# Changing an antibody Fv against an HTH merR-type domain protein

The target is an HTH merR-type domain-containing protein from Candidatus Roizmanbacteria.

Target sequence (residues written without a prefix): MSDKPKNQPSVSLDNLPDLMTIKEVSHLLRVSPLTIKRWGKKGKLPAIRINSRGDRRYKKEVILRLLGEEKKEE

Starting Fv (H: heavy, L: light, each chain numbered sequentially): VH: QVQLPESGPRLVKPSETLSLTCSVSGESINSLVSQWTWIRQHPGKGLEWIGNIHQDGDTNYSPSLKTRLTISIDTSKNQFYLRLNSATAADTAVYYCARMTIGIDSSSNLLNSLPVWGQGTTVTVSS VL: DIVMTQSPLSLPVTPGEPASISCRSSQSLLYINGFTFFDWYLQKPGQSPQLLIYLVSKRASGVPDRFSGSGSGTYFTLKISRVEAEDVGVYYCMQRGVDSITFGQGTKVEIK

This is the structural model for those sequences.
């Protein structure tokens, strides 16, 4: 019947959660979780600790601001 | 515009260290999300990723080269470097440096993270 | 880690006719955010590689609309609707991982 369905992966950041896990940040920025933790230690990307185990979350607004600082306008 | 000329000796003797410099112009190497990258291409063959380095010195290396490979960065000179120890004829290739990055447009869509490639430099490992 | 396998490896073409190149990854490239960091490059004779398609299907600036990319997961396709003489060269698929990059073997496109 039909061959392969047409597929267009997302380029929009609107669907990202307001608080992102380190894995989600890693996949978006193409940077290892270890590097992300070091950025947090250096104050470059602060993490929110959300439980007694200290799990990390990252505000989407901070991630978007970081990406906006690195873009070149056209 | 951003340019990434490669430089270094074009002839390396076997067992010696292959050393290259990538000089970055038109942009600061101190970009947080840029990955300063080495790629090579053997004669008549395809592209092979060597490794990369972030502005804070954090590196990722190809498993096949990891034991001989050092990539380093000097943000004050706006340069990053490749050292490949114990060179053999199998390391003869065109070596490219490249900037791999990520950005967004004004509508919060992922922007074409245009990689910038150097022009490449041929390194021959021969006695 | 992730192996990218292109087919065909050699593709003789007649100008004006369509061409198609496929690339298969050994692991799914669909990530939890819905993004797939999969690109197509063209290396023209004597030149550095140039980006054609990023994020599977987005044409890089200046790339003619005769080039299109599609696919998902482990299977991706580059199509040229009408090949022109300037399209000769070696085409590479590439995945951009968190801690590594992998290229396909290349597909040499040439005028027959």
């Amino acid at each position: 019947m039909s061959d392969k369905p047409k597929n267009q992966p997302s380029v929009s950041l609107d669907n990202l959660p307001d608080l992102m896990t380190i894995k989600e940040v890693s996949h978006l920025l193409r940077v290892s979780p270890l590097t992300i933790k070091r950025w947090g230690k250096k104050g470059k990307l602060p993490a929110i600790r959300i439980n007694s185990r200290g799990d990390r979350r990252y505000k989407k607004e901070v991630i978007l601001r970081l990406l906006g600082e690195e873009k070149k306008e056209e | 515009q951003v340019q990434l000329p490669e430089s270094g000796p074009r002839l390396v003797k076997p067992s010696e260290t292959l050393s290259l410099t990538c000089s970055v112009s038109g942009e600061s190497i101190n970009s947080l999300v840029s990955q300063w990258t080495w790629i090579r291409q053997h004669p008549g063959k395809g592209l092979e990723w060597i490794g990369n380095i972030h502005q804070d010195g954090d590196t990722n290396y190809s498993p096949s080269l990891k034991t001989r490979l050092t990539i380093s960065i000097d943000t004050s000179k706006n340069q990053f470097y490749l050292r490949l120890n114990s060179a053999t004829a199998a390391d003869t290739a065109v070596y490219y440096c490249a900037r791999m990055t990520i950005g967004i447009d004004s509508s919060s869509n992922l922007l074409n993270s245009l990689p910038v490639w150097g022009q490449g430099t041929t390194v021959t490992v021969s006695s | 880690d992730i192996v990218m396998t292109q087919s065909p490896l050699s593709l003789p073409v007649t100008p004006g006719e369509p061409a198609s190149i496929s690339c298969r990854s050994s692991q799914s490239l669909l990530y939890i955010n819905g993004f797939t960091f999969f690109d197509w490059y063209l290396q023209k004779p004597g030149q550095s590689p140039q980006l054609l398609i990023y994020l599977v299907s987005k044409r890089a600036s200046g790339v003619p609309d005769r080039f299109s990319g599609s696919g998902s997961g482990t299977y991706f396709t580059l199509k040229i609707s009408r090949v022109e003489a300037e399209d000769v060269g070696v085409y590479y698929c590439m995945q951009r991982g968190v801690d590594s990059i992998t290229f396909g073997q290349g597909t040499k496109v040439e005028i027959k």

None of these binders has been made or tested, so all structures and binding effects are predictions.

## H:V33R + H:S108R

This mutant is expected to bind more strongly than the starting design, and it becomes the template. In CDR-H1, H:V33 only rests against E70, whereas arginine forms a salt bridge with it and reaches L66 and L67. That suits a side chain with a greasy stem and a charged tip. In CDR-H3, H:R108 loses the serine's backbone hydrogen bond to L13 and only grazes the target, so H:R33 is the likelier contributor.

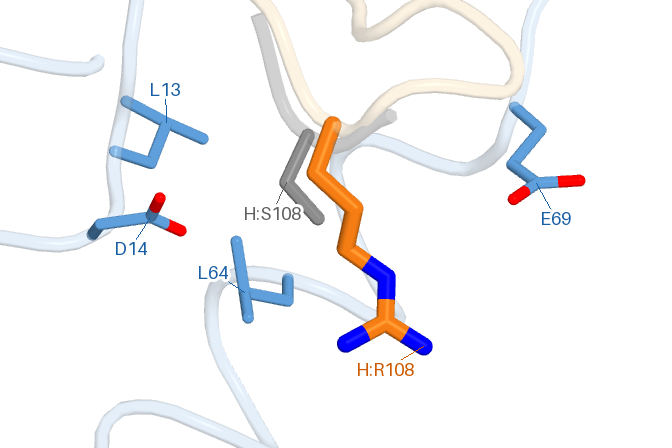
H:S108R near the target's L13, D14, L64 and E69, with the old side chain gray, the new one orange and target residues blue. Only one of the repeated predictions is pictured each time, with dashes for its possible hydrogen bonds; the text counts only contacts that most of the models share.

## H:H54L + H:I102M + L:I32S

These changes are predicted to enhance affinity, and all three carry forward. In CDR-H2, H:L54 keeps only T35 of the histidine's partners V31, T35 and W39. H:M102 meets R30 and L67 as isoleucine did, and L:S32 gives up faint contacts with E24 and H27. The benefit may be indirect, since L:N33 gains a hydrogen bond to H27 and L:F37 settles against H27 and L28.

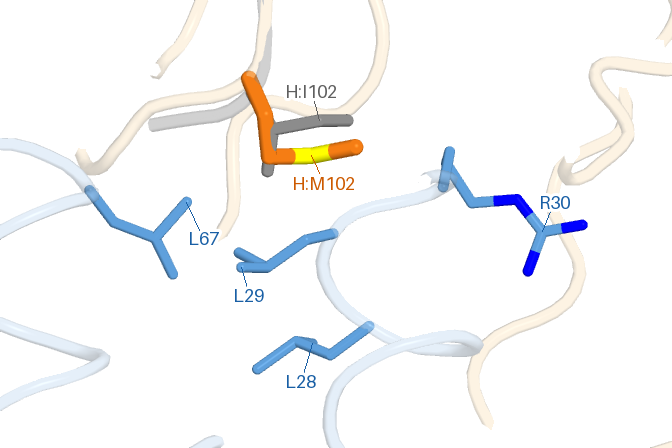
H:I102M with the target's L28, L29, R30 and L67.

## H:L54I + L:Y31R

The predicted verdict here is an impaired binder, so the template stays. H:I54 adds W39 to its T35 contact. In CDR-L1, however, a tyrosine lying against H27 becomes an arginine close to the target's R30. Repulsion between those positive charges could explain why the pose shifts and the recently gained H27 and L28 contacts disappear.

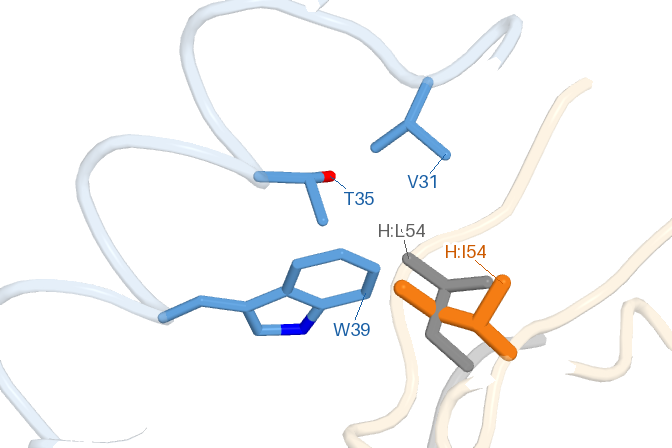
H:L54I with the target's V31, T35 and W39.

## H:L54F + H:Q55R + L:F37S

The computed binding outlook is very negative. H:F54 trades T35 for V31 and W39, while H:R55 replaces a barely engaged glutamine with a positive charge beside K44. L:S37 scarcely reaches R30, where the phenyl ring covered H27, L28 and R30. The pose moves, and added bulk, repulsion and lost packing are all plausible causes.

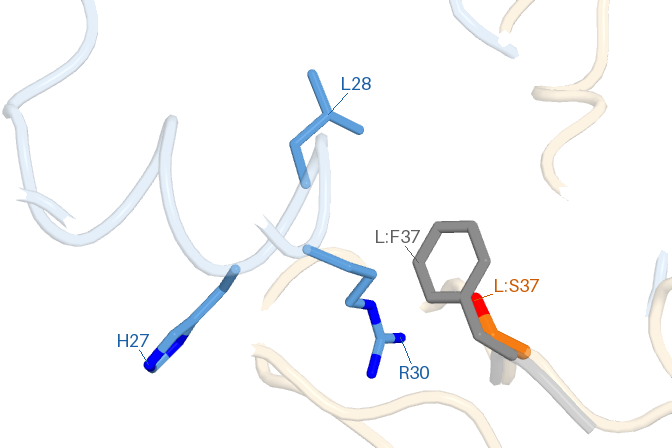
L:F37S with the target's H27, L28 and R30.

## H:L110Y + L:Y31W + L:N33H

Binding is expected to be on par with the template, which is kept. H:Y110 leaves L28 for V11 and S12. L:W31 extends beyond H27 to L16, E24 and L28, and L:H33 hydrogen bonds to E24 instead of H27. Meanwhile, L:F37 loses H27 and L28, so the larger rings seem to redistribute contacts without a net gain.

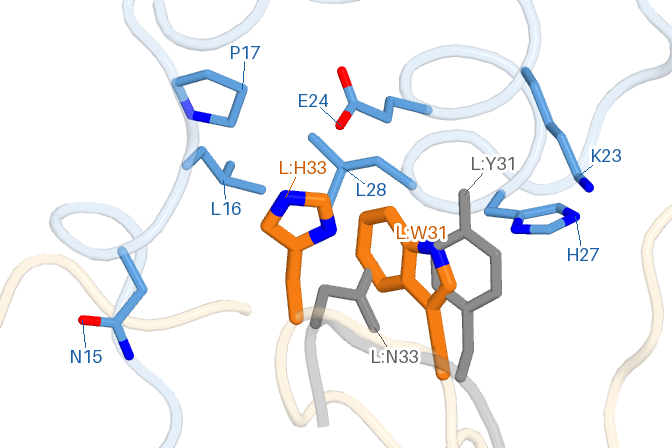
L:N33H and L:Y31W with target residues including L16, E24, H27 and L28.

## H:I104N + L:F35V + L:F37L

This combination sharply reduces predicted affinity, and no reliable complex emerges. In the template, H:I104 sits among L13, L64 and L67, L:F35 covers V11, S12, L13 and L28, and L:F37 meets H27, L28 and R30. Making the first polar and shrinking both rings probably strips away much of the hydrophobic core, though the blame cannot be divided.

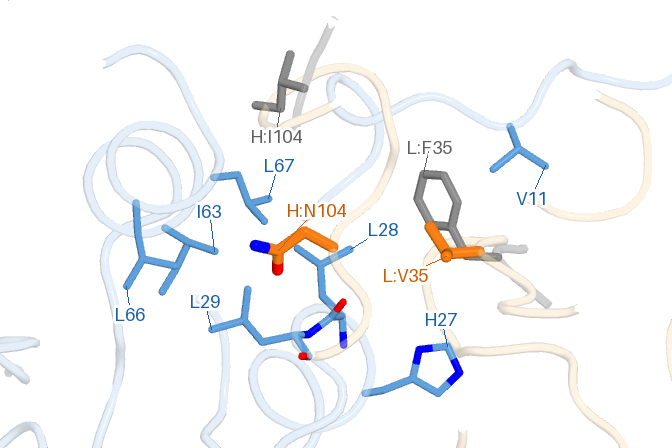
H:I104N and L:F35V laid onto the template's pose, with target residues including V11, L28, L66 and L67.

## H:L32I + H:D56E + L:R96K

This one is modelled as an equivalent binder and is not adopted. H:I32 keeps leucine's contacts with W39, K44 and L66. The longer H:E56 hydrogen bonds to W39, which aspartate only brushed. In CDR-L3, L:K96 preserves the packing and backbone hydrogen bond with R30 and adds a bond to its backbone. All three changes conserve the chemistry, which fits the result.

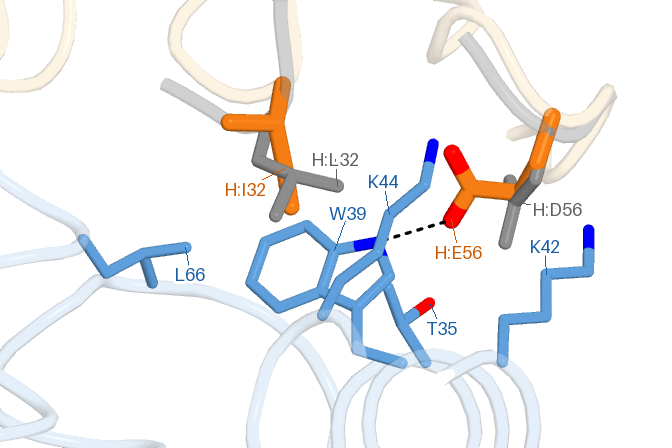
H:L32I and H:D56E with the target's T35, W39, K42, K44 and L66.

## H:L54D + H:R108H + L:F35Q

The predicted outlook for binding is much poorer, with no trustworthy pose to inspect. H:D54 puts a charge where leucine met T35, and H:H108 replaces an arginine that only skimmed L13 and L64. L:Q35 substitutes a polar amide for the ring covering V11, S12, L13 and L28. Both H:D54 and L:Q35 look ill-suited to these largely nonpolar surroundings.

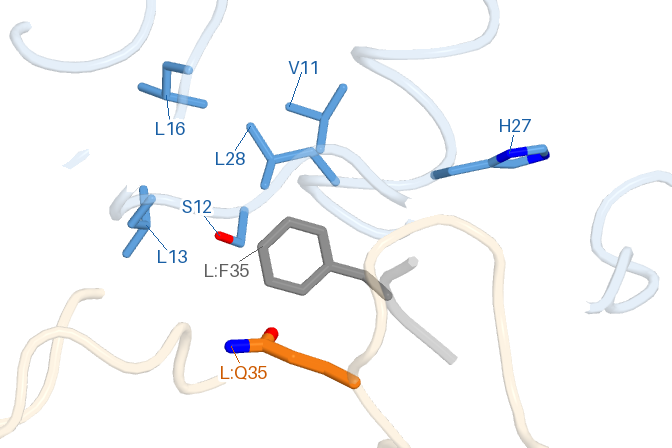
L:F35Q with target residues including V11, S12, L13 and L28.

## H:L54F + H:R108S + L:R96Q

This mutant is expected to bind far more weakly than the template. H:S108 remains marginal near L13, and L:Q96 retains arginine's contacts with R30. H:F54 again swaps T35 for V31 and W39, and again the pose shifts, this time costing H:Q35 its hydrogen bond to the R30 backbone. Phenylalanine may be too bulky here, although it is never tried alone.

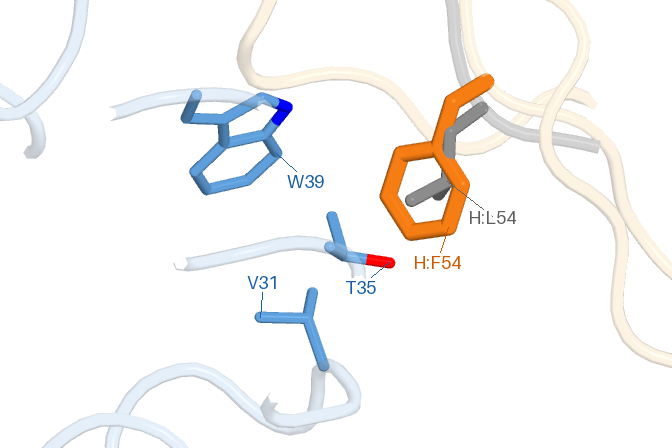
H:L54F with the target's V31, T35 and W39.

## H:P115L + L:Y31E + L:R96K

These changes enhance computed affinity and give the new template. L:E31 exchanges tyrosine's contact with H27 for a salt bridge to R30. L:K96 keeps its hold on R30, and H:115 has no steady target contact as either residue. Nearby, H:L110 gains L67, and H:N112 engages R30 and the L29 backbone. Since L:R96K also appears in a mutant predicted to be neutral and L:Y31R in one predicted to be weaker, charge complementarity at L:31 is the most attractive explanation.

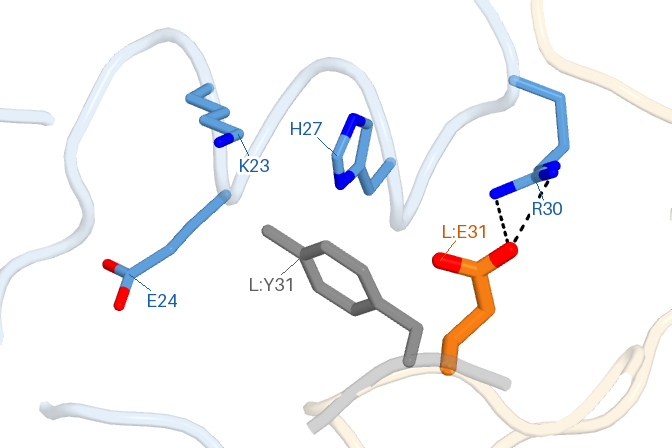
L:Y31E with the target's K23, E24, H27 and R30.

## H:L32I + H:D56G + H:R108Y

The prediction is an equivalent binder, leaving the template unchanged. In the updated template, H:D56 forms a salt bridge with R38, and H:R108 forms salt bridges with D14 and E69. Glycine loses the former, while tyrosine keeps L13 and offers a hydrogen bond to D14. H:I32 holds W39 and K44 but drops L66. These salt bridges appear dispensable, perhaps partly because H:D58 moves closer against R38.

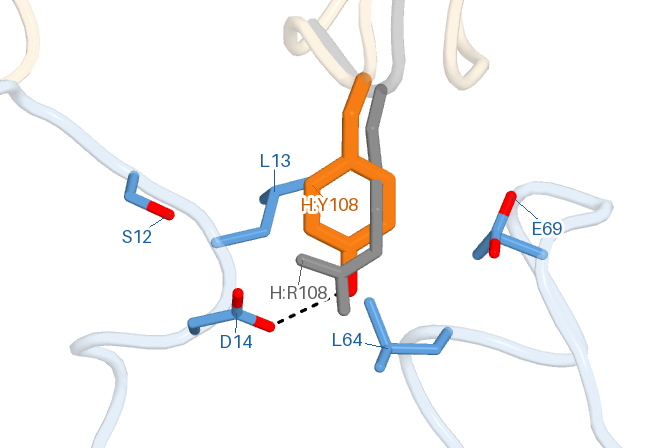
H:R108Y with the target's S12, L13, D14, L64 and E69.

## H:L32I + H:N109T

The modelled binding outlook is neutral, and neither change is kept. H:I32 matches leucine at W39, K44 and L66. H:T109 hydrogen bonds to the V11 backbone, where asparagine had no lasting contact. H:I104 loses its backbone bond to L67, however, so gains and losses along CDR-H3 may cancel.

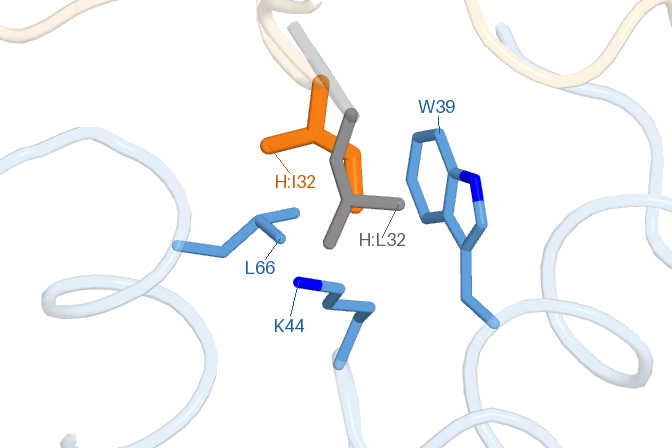
H:L32I with the target's W39, K44 and L66.

## H:D56G + H:M100L + L:N33D

This mutant is expected to bind about as well as the template, which stays. H:G56 again gives up the R38 salt bridge as H:D58 closes in on that arginine. H:100 makes no steady contact before or after, and L:D33, like asparagine, only brushes L16 and L28. These side chains apparently carry little of the interface.

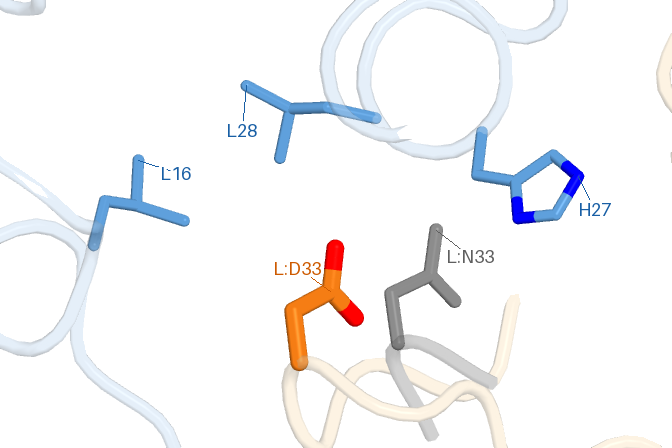
L:N33D with the target's L16, H27 and L28.

## H:L110S + L:F37W

This pair is predicted to reduce affinity. H:L110 lies against L28 and L67, but serine barely reaches L13 and L28. L:W37 adds L28 to the phenylalanine's R30 contact, while H:I104 loses L64. The bigger ring apparently cannot replace the lost hydrophobic side chain, and it may be a liability itself.

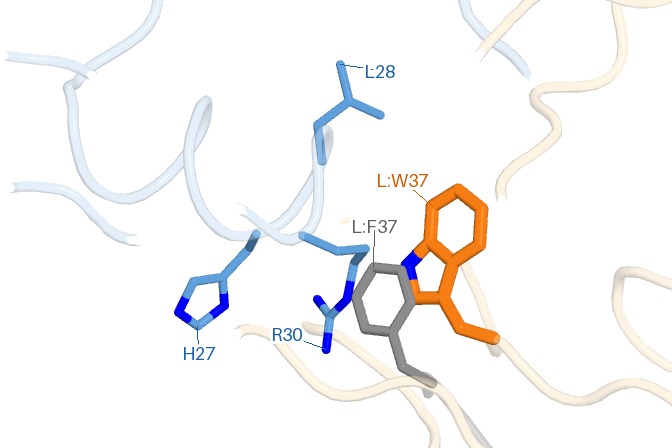
L:F37W with the target's H27, L28 and R30.

## H:N112G + L:G34M + L:F37Y

The modelled verdict is an impaired binder. H:G112 loses asparagine's contact with R30 and its hydrogen bond to the L29 backbone. L:M34 extends glycine's faint V11 contact to P9 and S10. L:Y37 gains hydrogen bonds to the H27 and L28 backbone, but H:L110 loses L28 and L:K96 no longer lies against R30. The new bonds seem not to repay those losses.

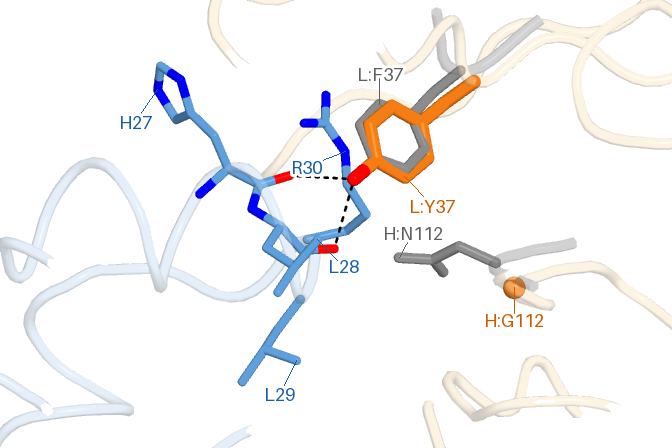
L:F37Y and H:N112G with the target's H27, L28, L29 and R30.

## H:D56Q + H:L110Y + H:N112Q

The computed outlook for binding is unchanged, and so the template stands. H:Q56 stays against R38, trading the salt bridge for a hydrogen bond to W39. H:Y110 keeps L28 and L67, adds L13 and hydrogen bonds to the L28 backbone, although H:I104 loses L64 and its backbone bond to L67. H:Q112 reproduces asparagine's contacts. A large side chain at H:110 and an amide at H:112 seem to suffice.

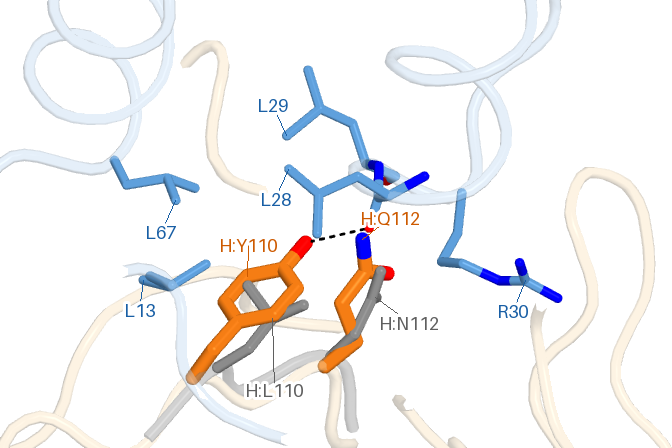
H:L110Y and H:N112Q with the target's L13, L28, L29, R30 and L67.

## H:L32S + L:F37K + L:V98T

This mutant is predicted to show far weaker binding than the template. H:S32 keeps K44 but loses W39 and L66. L:K37 hydrogen bonds to the H27 and L28 backbone instead of lying against R30. L:T98 has a backbone hydrogen bond to R30 but lacks valine's packing with H27, R30 and V31. Polar contacts are probably a poor exchange for so much nonpolar surface.

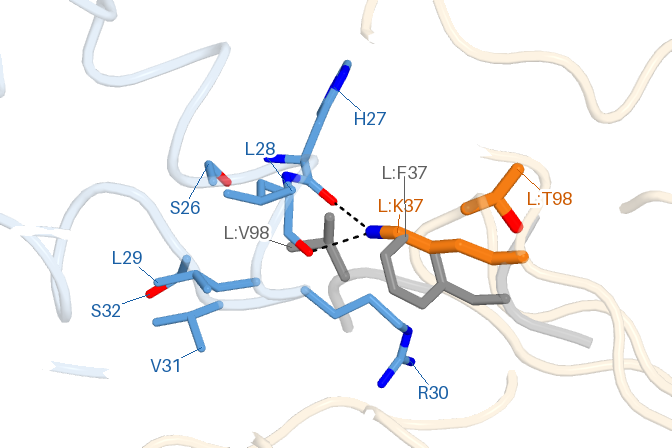
L:F37K and L:V98T with target residues including H27, L28, R30 and V31.

## The final design and what the target wants

The best design carries H:V33R + H:H54L + H:I102M + H:S108R + H:P115L + L:Y31E + L:I32S + L:R96K. It is predicted to bind far better than the start, with a confidently modelled interface.

Final sequence: VH: QVQLPESGPRLVKPSETLSLTCSVSGESINSLRSQWTWIRQHPGKGLEWIGNILQDGDTNYSPSLKTRLTISIDTSKNQFYLRLNSATAADTAVYYCARMTMGIDSSRNLLNSLLVWGQGTTVTVSS VL: DIVMTQSPLSLPVTPGEPASISCRSSQSLLESNGFTFFDWYLQKPGQSPQLLIYLVSKRASGVPDRFSGSGSGTYFTLKISRVEAEDVGVYYCMQKGVDSITFGQGTKVEIK

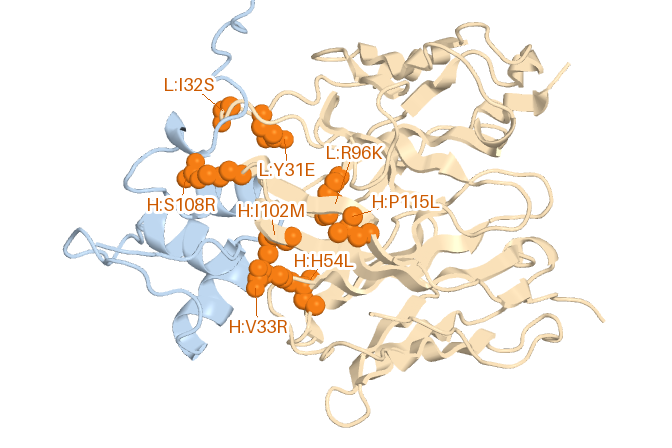
The final complex, with the target pale blue, the binder pale orange and side chains that differ from the start as orange spheres.

The predictions favor hydrophobic cover for the target's L13, L28, L64 and L67, supplied by H:I104, L:F35 and leucine or tyrosine at H:110. They also favor leucine or isoleucine at H:32 against W39, and leucine at H:54 beside V31 and W39. Around R30, the preferred set is an acidic L:E31, an aromatic L:F37, lysine or arginine at L:96, a nonpolar L:V98 and an amide at H:112. H:R33 suits the L66 and L67 region, while H:56 and L:33 tolerate several side chains.

Changes come in groups, so these assignments are inferences. The predictions argue against making core side chains small or polar, placing a positive charge at L:31 or H:55, putting phenylalanine or aspartate at H:54, and replacing L:F37, since every mutant that does so is computed to bind more weakly.